The target is a bacteriophage protein from Pseudomonadota, or possibly one domain of it. Its binding site is mostly helical, with contributions from a strand and nearby loops.

Target sequence: MNNEKEIRWVGSSYDDILEFPAEARREAGFQLGRLQVGLDPEDWKPFDDLGPGVREVRIRDARGIYRVMYVAKFEEAIYVLHCFQKQTQATSKQDKEVTAVRYRAIVRERKAQT

The binder is a 120-residue nanobody (VHH), which starts as: EVQLVESGGGLVQPGGSLRLSCAASGFTISDYWNSWVRQAPGKGLEWIGRITDLGIINYNPSLKSLVTISRDNSKNTLYLQMNSLRAEDTATYYCATLIETEFQLFKMYWGQGTTVTVSS

Structure prediction before any mutation:
């Protein structure tokens, strides 16, 4: 498969996903691999209020509940905005804010390149 | 060095059965997550199912009654058994393996595909 979309890791998101337990990290990688070839993740939620096209990949693991926030609507890449372990049923205000800030940074950076 | 080679495709009649093989080289297939994926002519990719390094299998719910994934570790080979084939199952079938690397968190390696045509 030569048409795989690039993954771009925003801020600390790459380092954060490396801290996931191994099985959760593999599940996250599998779901991102599906995105790279144009498939949706198996379990996701929209978060458009954080930025148009922002979604949350939902990952369950024996050691906790993990989330990967991303946006894939841009033609050049899938941007991974934030990776975290969920502490409550709802996504925390802090995790939403990190995601939204990084989304806006991507939009600003893309505009500067055009 | 990582290589996946699908085989076993061909022409089958509706209602027939076929077993596809995916021979892996350059790595041990049972250490990683393996998948079967298909692409009908002019269509997008459709995930069929996967088997994890622990042997846990998950299928696309729309296909689960028609397919069986298995793995023979002594032959380093992944299999897809397909039954009750219909014209809409005509597609190129790919195997894929998710491998973790030091320089890229994950890389999906793909075979070149094997073509199944279901026609009278």
């Amino acid at each position: 498969m030569n048409n795989e979309k690039e993954i771009r890791w925003v801020g600390s998101s790459y380092d954060d996903i490396l801290e996931f337990p191994a099985e959760a990290r593999r599940e996250a990688g599998f779901q991102l691999g599906r995105l790279q070839v144009g498939l949706d993740p198996e379990d996701w939620k929209p978060f458009d209020d954080l930025g148009p096209g922002v979604r949350e990949v939902r990952i369950r693991d024996a050691r906790g509940i993990y989330r990967v926030m991303y946006v894939a609507k841009f033609e050049e890449a899938i941007y991974v905005l934030h990776c975290f372990q969920k502490q409550t049923q709802a996504t925390s205000k802090q995790d939403k804010e990190v995601t939204a800030v990084r989304y806006r940074a991507i939009v600003r950076e893309r505009k500067a390149q055009t | 060095e990582v290589q996946l080679v699908e085989s076993g495709g061909g022409l089958v009649q509706p209602g027939g059965s076929l077993r596809l093989s995916c021979a892996a080289s350059g790595f041990t297939i049972s250490d990683y997550w393996n998948s079967w994926v298909r692409q009908a002519p002019g269509k997008g990719l459709e995930w069929i199912g996967r088997i994890t390094d622990l042997g846990i299998i998950n299928y696309n719910p729309s296909l689960k009654s028609l397919v069986t994934i298995s793995r023979d570790n002594s032959k380093n080979t992944l299999y897809l058994q397909m039954n009750s084939l219909r014209a809409e199952d005509t597609a190129t079938y790919y195997c894929a393996t998710l491998i973790e690397t030091e320089f890229q968190l994950f890389k999906m390696y793909w075979g070149q595909g094997t073509t199944v045509t279901v026609s009278s």

All interfaces here are computer models, and the binding effects are predicted from them rather than measured. Numbering runs sequentially along each chain and follows no antibody scheme. Each candidate is made from, and compared with, the best design so far, called the incumbent.

Where does the first candidate, L105V with M108R, belong: stronger binder, weaker binder, or no change?

Result: A far weaker binder, by prediction. In the binder's CDR3 loop, Leu105 rests against target Trp9, Tyr14, Ile17 and Leu18, whereas the shorter valine meets Leu18 and Arg25. Binder Met108 lies against target Phe30. Arginine gives that up for a salt bridge to target Glu4, contact with Gly33, and hydrogen bonds to Gln36 and the Gly29 backbone. These polar links may not repay the cost of burying a charge and leaving Phe30, but neither mutation is tested alone. Both are dropped.

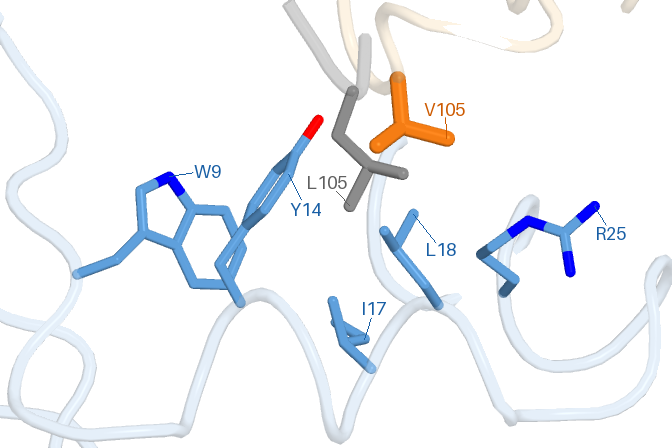
L105V beside target Trp9, Tyr14, Ile17, Leu18 and Arg25, with the old side chain gray, the new one orange and the target's residues blue. Only one of the repeated predictions is pictured each time, with dashes for its possible hydrogen bonds; a bond that most other predictions lack is treated as absent in the text.

Does binding get worse or better with D53N?

Result: Most likely neither, according to the model. Asp53 in CDR2 forms a salt bridge with target Arg26, and the similarly sized but neutral asparagine makes a hydrogen bond instead. Binder Glu100 also loses its bridge to Arg26, suggesting that these charge pairs add little overall. The starting design stays.

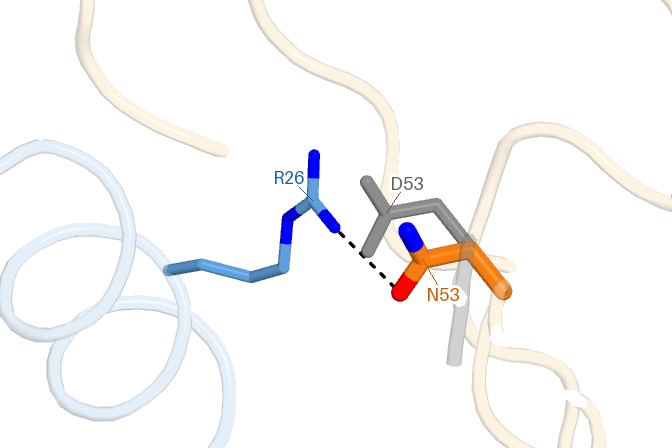
D53N beside target Arg26.

Should Q104G be considered a downgrade from the incumbent?

Result: No, a predicted upgrade. Gln104 in CDR3 only grazes target Tyr14, while glycine makes a backbone hydrogen bond to target Arg25. Having no side chain, glycine may let the loop adopt a better-fitting shape. Elsewhere, binder Arg50 gains a salt bridge to target Glu42, and binder Leu98 reaches target Arg26. Binder Glu100 loses its bridge to Arg26, and binder Phe106 leaves target Gly29. Q104G is carried forward.

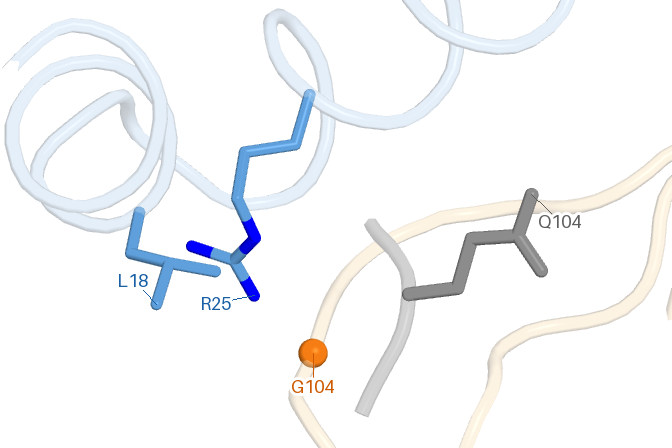
Q104G near target Leu18 and Arg25, with the old binder laid onto the new pose.

True or false: M108F would cost the binder some of its binding.

Result: False; it is predicted to gain binding. Methionine and phenylalanine at this CDR3 position both sit against target Phe30 and Gly33, and binder Arg50 loses its bridge to target Glu42, so no new partner explains the gain. A rigid, flat ring plausibly fits better beside an aromatic neighbour and over the space that glycine leaves on a helix. M108F joins Q104G in the incumbent.

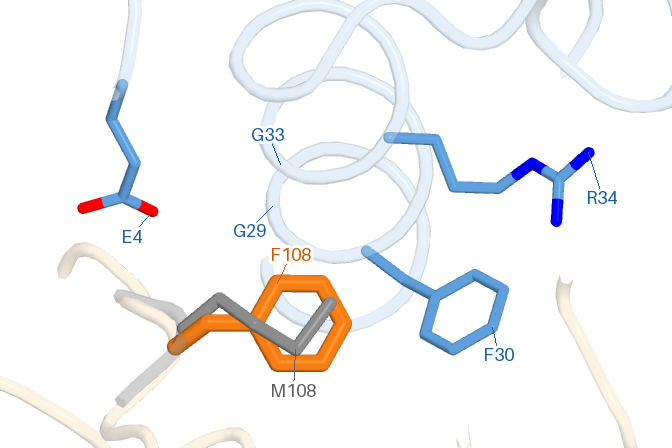
M108F with target Glu4, Gly29, Phe30, Gly33 and Arg34.

How would you categorise W33Y with N58Y: affinity-enhancing, affinity-reducing, or affinity-neutral?

Result: Affinity-reducing, as computed. Trp33 in CDR1 lies across target Arg26, Glu27 and Phe30. Tyrosine stays against Arg26 and Phe30 but meets Glu27 through a hydrogen bond. Position 58 in CDR2 has no lasting target contact before or after. Although binder Arg50 regains its bridge to target Glu42, the pair is discarded.

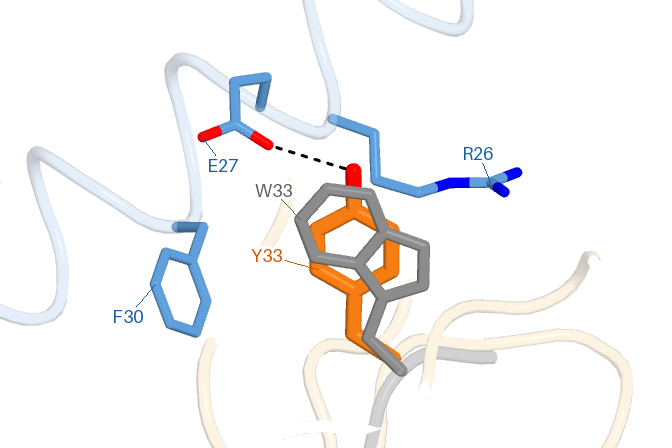
W33Y, from the candidate that also carries N58Y, with target Arg26, Glu27 and Phe30.

Does W33Y alone gain or lose affinity compared with the incumbent?

Result: It loses predicted affinity. Again, close packing against target Glu27 gives way to a hydrogen bond, and this time no other mutation is involved. Tryptophan's larger double ring probably covers this stretch of helix better than tyrosine can. The binder keeps Trp33.

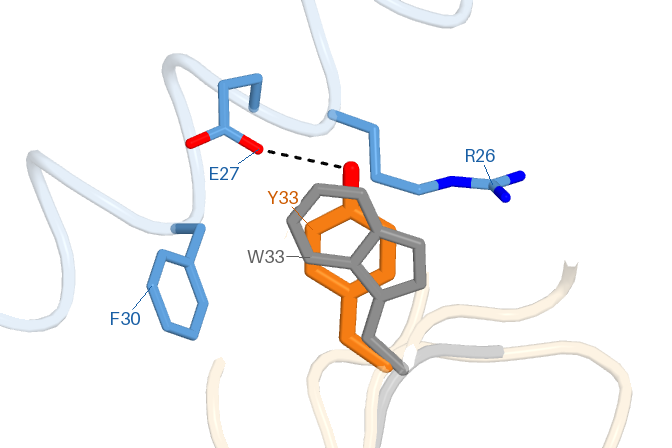
W33Y with target Arg26, Glu27 and Phe30.

Into which bin does D53N with F103I go: stronger binder, weaker binder, or no change?

Result: No real change is predicted. Binder position 53 exchanges its salt bridge with target Arg26 for faint contact with Glu23 and Arg26. In CDR3, Phe103 only brushes target Tyr14 and Leu18, while isoleucine settles against Tyr14. The effects could cancel, or both could be negligible. Neither mutation is kept.

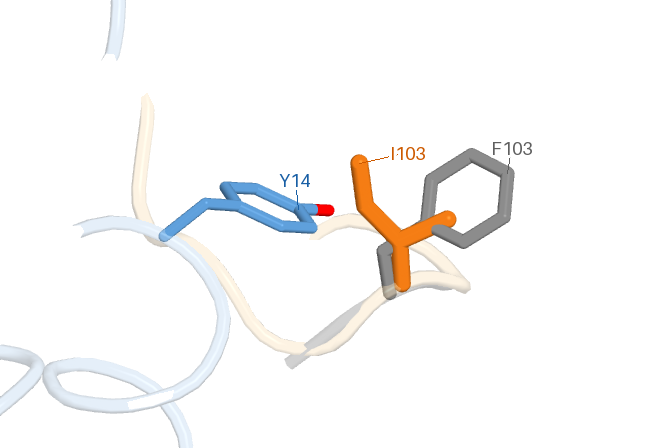
F103I, from the candidate that also carries D53N, beside target Tyr14.

Can you tell whether binding gets worse or better with F103I by itself?

Result: Neither, the prediction suggests. The branched, nonpolar isoleucine again makes firmer contact with target Tyr14 than phenylalanine does. A closer contact need not mean a better design, and the incumbent stands.

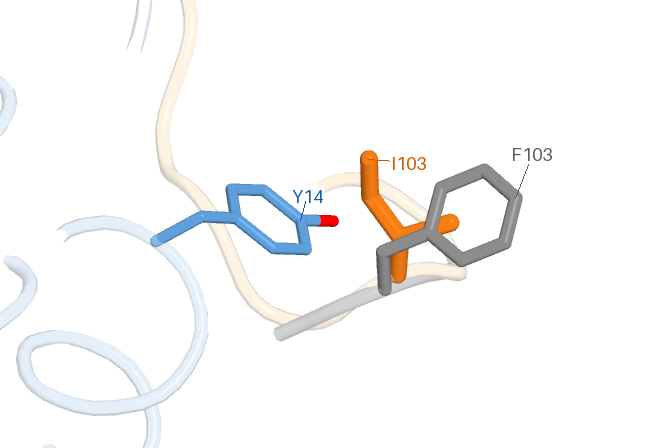
F103I beside target Tyr14.

Is D53N a downgrade now that the incumbent carries Q104G and M108F?

Result: No, essentially a lateral move in the model. The salt bridge to target Arg26 disappears, leaving asparagine skimming target Glu23 and Arg26, while binder Asp31 gains a backbone hydrogen bond to Arg26. Exposed salt bridges compete with water, which may be why this one seems dispensable. The mutation is not adopted here.

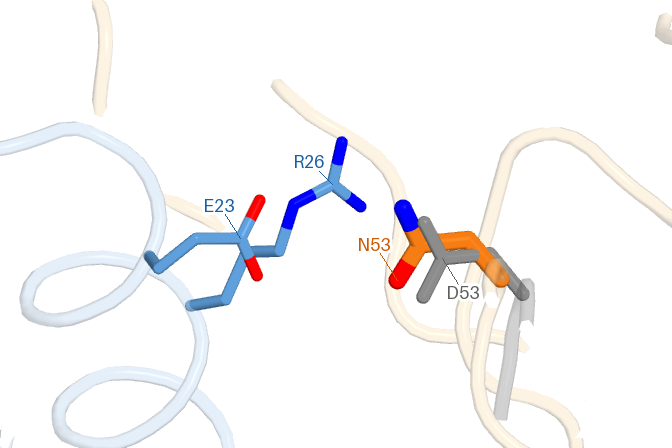
D53N with target Glu23 and Arg26.

True or false: combining D53N with N58Y would cost some binding.

Result: False; predicted binding is retained. Binder Asn53 keeps only a light touch on target Arg26 in place of the salt bridge, and binder Arg50 pairs with target Glu42. Binder Tyr58, like the asparagine it replaces, finds no steady partner on the target, which fits its apparent lack of effect. The incumbent is unchanged.

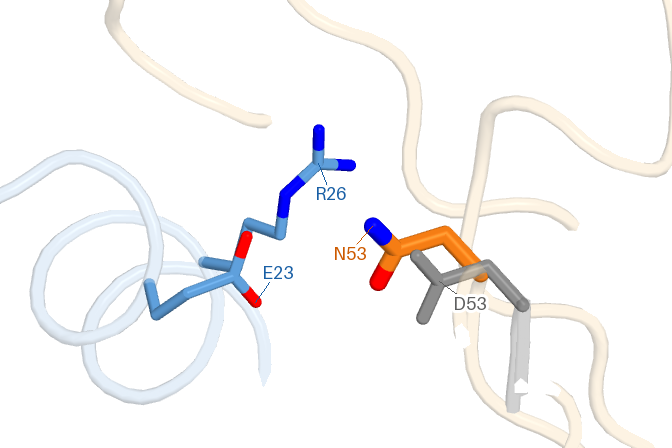
D53N, from the candidate that also carries N58Y, with target Glu23 and Arg26.

Is W33Q with L105E affinity-enhancing, affinity-reducing, or affinity-neutral?

Result: Strongly affinity-reducing, by prediction. Binder Gln33 replaces tryptophan's broad contact with target Arg26, Glu27 and Phe30 with a hydrogen bond to the Arg26 backbone. Binder Glu105 scarcely reaches target Tyr14, where leucine lies against Trp9, Tyr14 and Leu18.

The changes spread: binder Leu98 and Phe106 leave target Arg26, and binder Gly104 loses its hydrogen bond to target Arg25. New contacts from binder Leu54 to target Glu23 and from Phe106 to target Gly29 do not make up the difference. Given W33Y, losing the tryptophan probably contributes, though the two mutations cannot be separated here. Both are dropped.

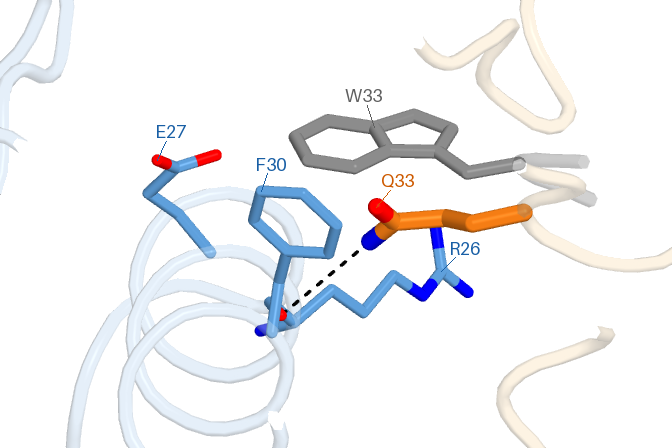
W33Q with target Arg26, Glu27 and Phe30.

Does I29L with F103I gain or lose affinity?

Result: Neither; computed affinity is conserved. Position 29 in CDR1 swaps one nonpolar isomer for another, and neither engages the target steadily. Binder Ile103 leans on target Tyr14, as it does when introduced alone. The incumbent stays.

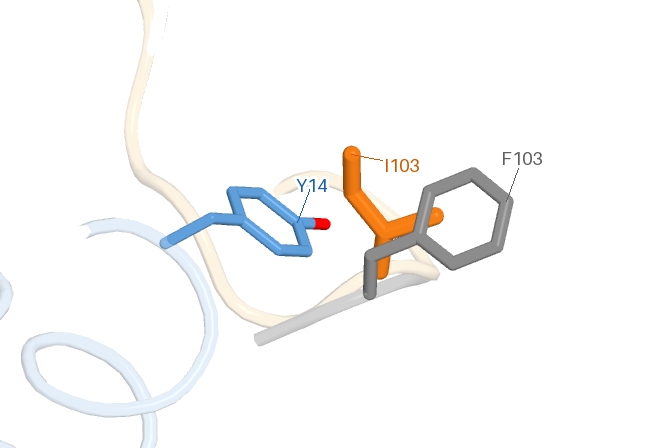
F103I, from the candidate that also carries I29L, beside target Tyr14.

How would you sort F103M: stronger binder, weaker binder, or no change?

Result: No appreciable change is expected. Flexible methionine nestles against target Tyr14, replacing phenylalanine's glancing contact with Tyr14 and Leu18. It fares much as isoleucine does and is not kept.

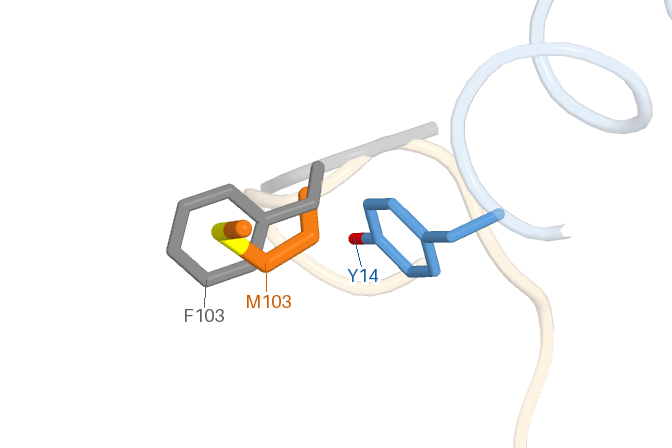
F103M beside target Tyr14.

Would you expect binding to get worse or better with F103Y?

Result: Most likely neither, as modelled. Tyrosine adds a hydroxyl to the ring and also sits more firmly against target Tyr14. Branched, flexible and aromatic side chains all perform alike, suggesting that binder position 103 lies at a tolerant edge of the interface. Phe103 remains.

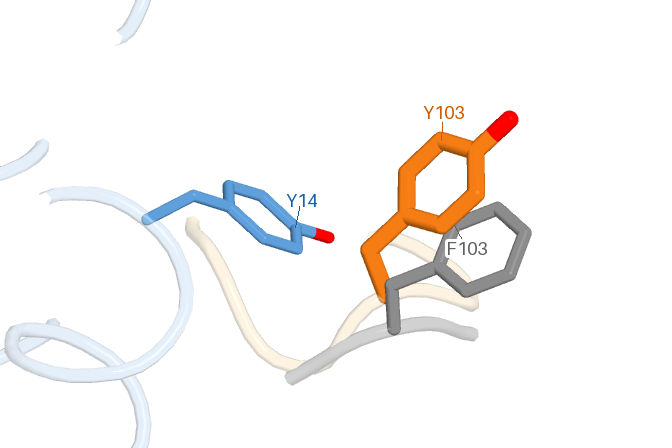
F103Y beside target Tyr14.

Should Y32H with D53N count as a downgrade from the incumbent?

Result: No, the model makes it an upgrade. Tyr32 in CDR1 has no stable target contact, whereas histidine just reaches target Arg26. Binder Asn53 likewise only grazes Arg26, giving up the salt bridge. Because D53N alone is neutral on this same incumbent, the gain appears to need Y32H, either by itself or in combination. These slight contacts do not explain why. Both mutations are carried forward.

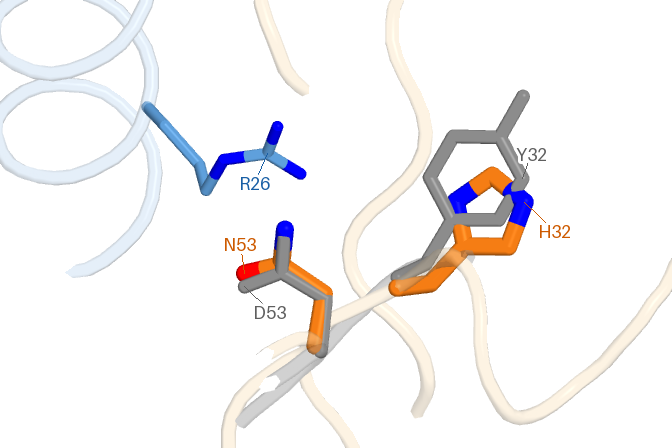
Y32H and D53N beside target Arg26.

True or false: L105D would cost the binder some of its hold on the target.

Result: False; binding is predicted to be retained. Leucine touches target Trp9, Tyr14 and Leu18, while aspartate stays against Tyr14 and hydrogen-bonds to it. That bond may offset the lost nonpolar contact. This tolerance also cautions against blaming binder position 105 for the earlier losses in pairs containing L105V or L105E. The incumbent keeps Leu105.

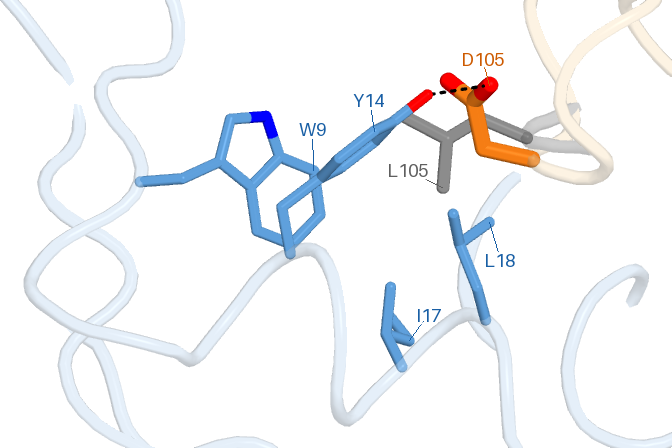
L105D with target Trp9, Tyr14, Ile17 and Leu18.

The best design overall carries Y32H, D53N, Q104G and M108F. It is predicted to bind far better than the starting design, and its interface is modelled with confidence.

Final sequence: EVQLVESGGGLVQPGGSLRLSCAASGFTISDHWNSWVRQAPGKGLEWIGRITNLGIINYNPSLKSLVTISRDNSKNTLYLQMNSLRAEDTATYYCATLIETEFGLFKFYWGQGTTVTVSS

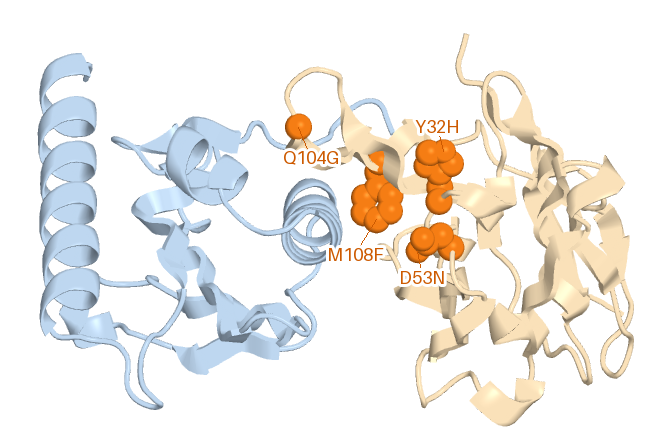
The whole final complex, with the target pale blue, the binder pale orange and the side chains that differ from the start as orange spheres.

Against this target, the predictions favor broad nonpolar coverage of the helix around target Phe30: tryptophan at binder position 33 and phenylalanine at 108, alongside Trp47 and Leu98. They also favor glycine at binder position 104, with its backbone bond to target Arg25, and binder His32 together with Asn53.

Other contacts persist but are not tested by mutation. Binder Leu45, Tyr94 and Trp110 cover the patch formed by target Met1 and Val37, and binder Phe106 lies against target Arg25 and Arg26. Binder Arg50 pairs with target Glu27 and Glu42, and binder Glu100 with target Arg25.

The predictions leave room for several side chains at binder position 103 and for leucine or aspartate at 105, and they require no charge at 53. They argue against trading Trp33 for a smaller, more polar residue, even one that adds a hydrogen bond, and most strongly against the pairs L105V with M108R and W33Q with L105E.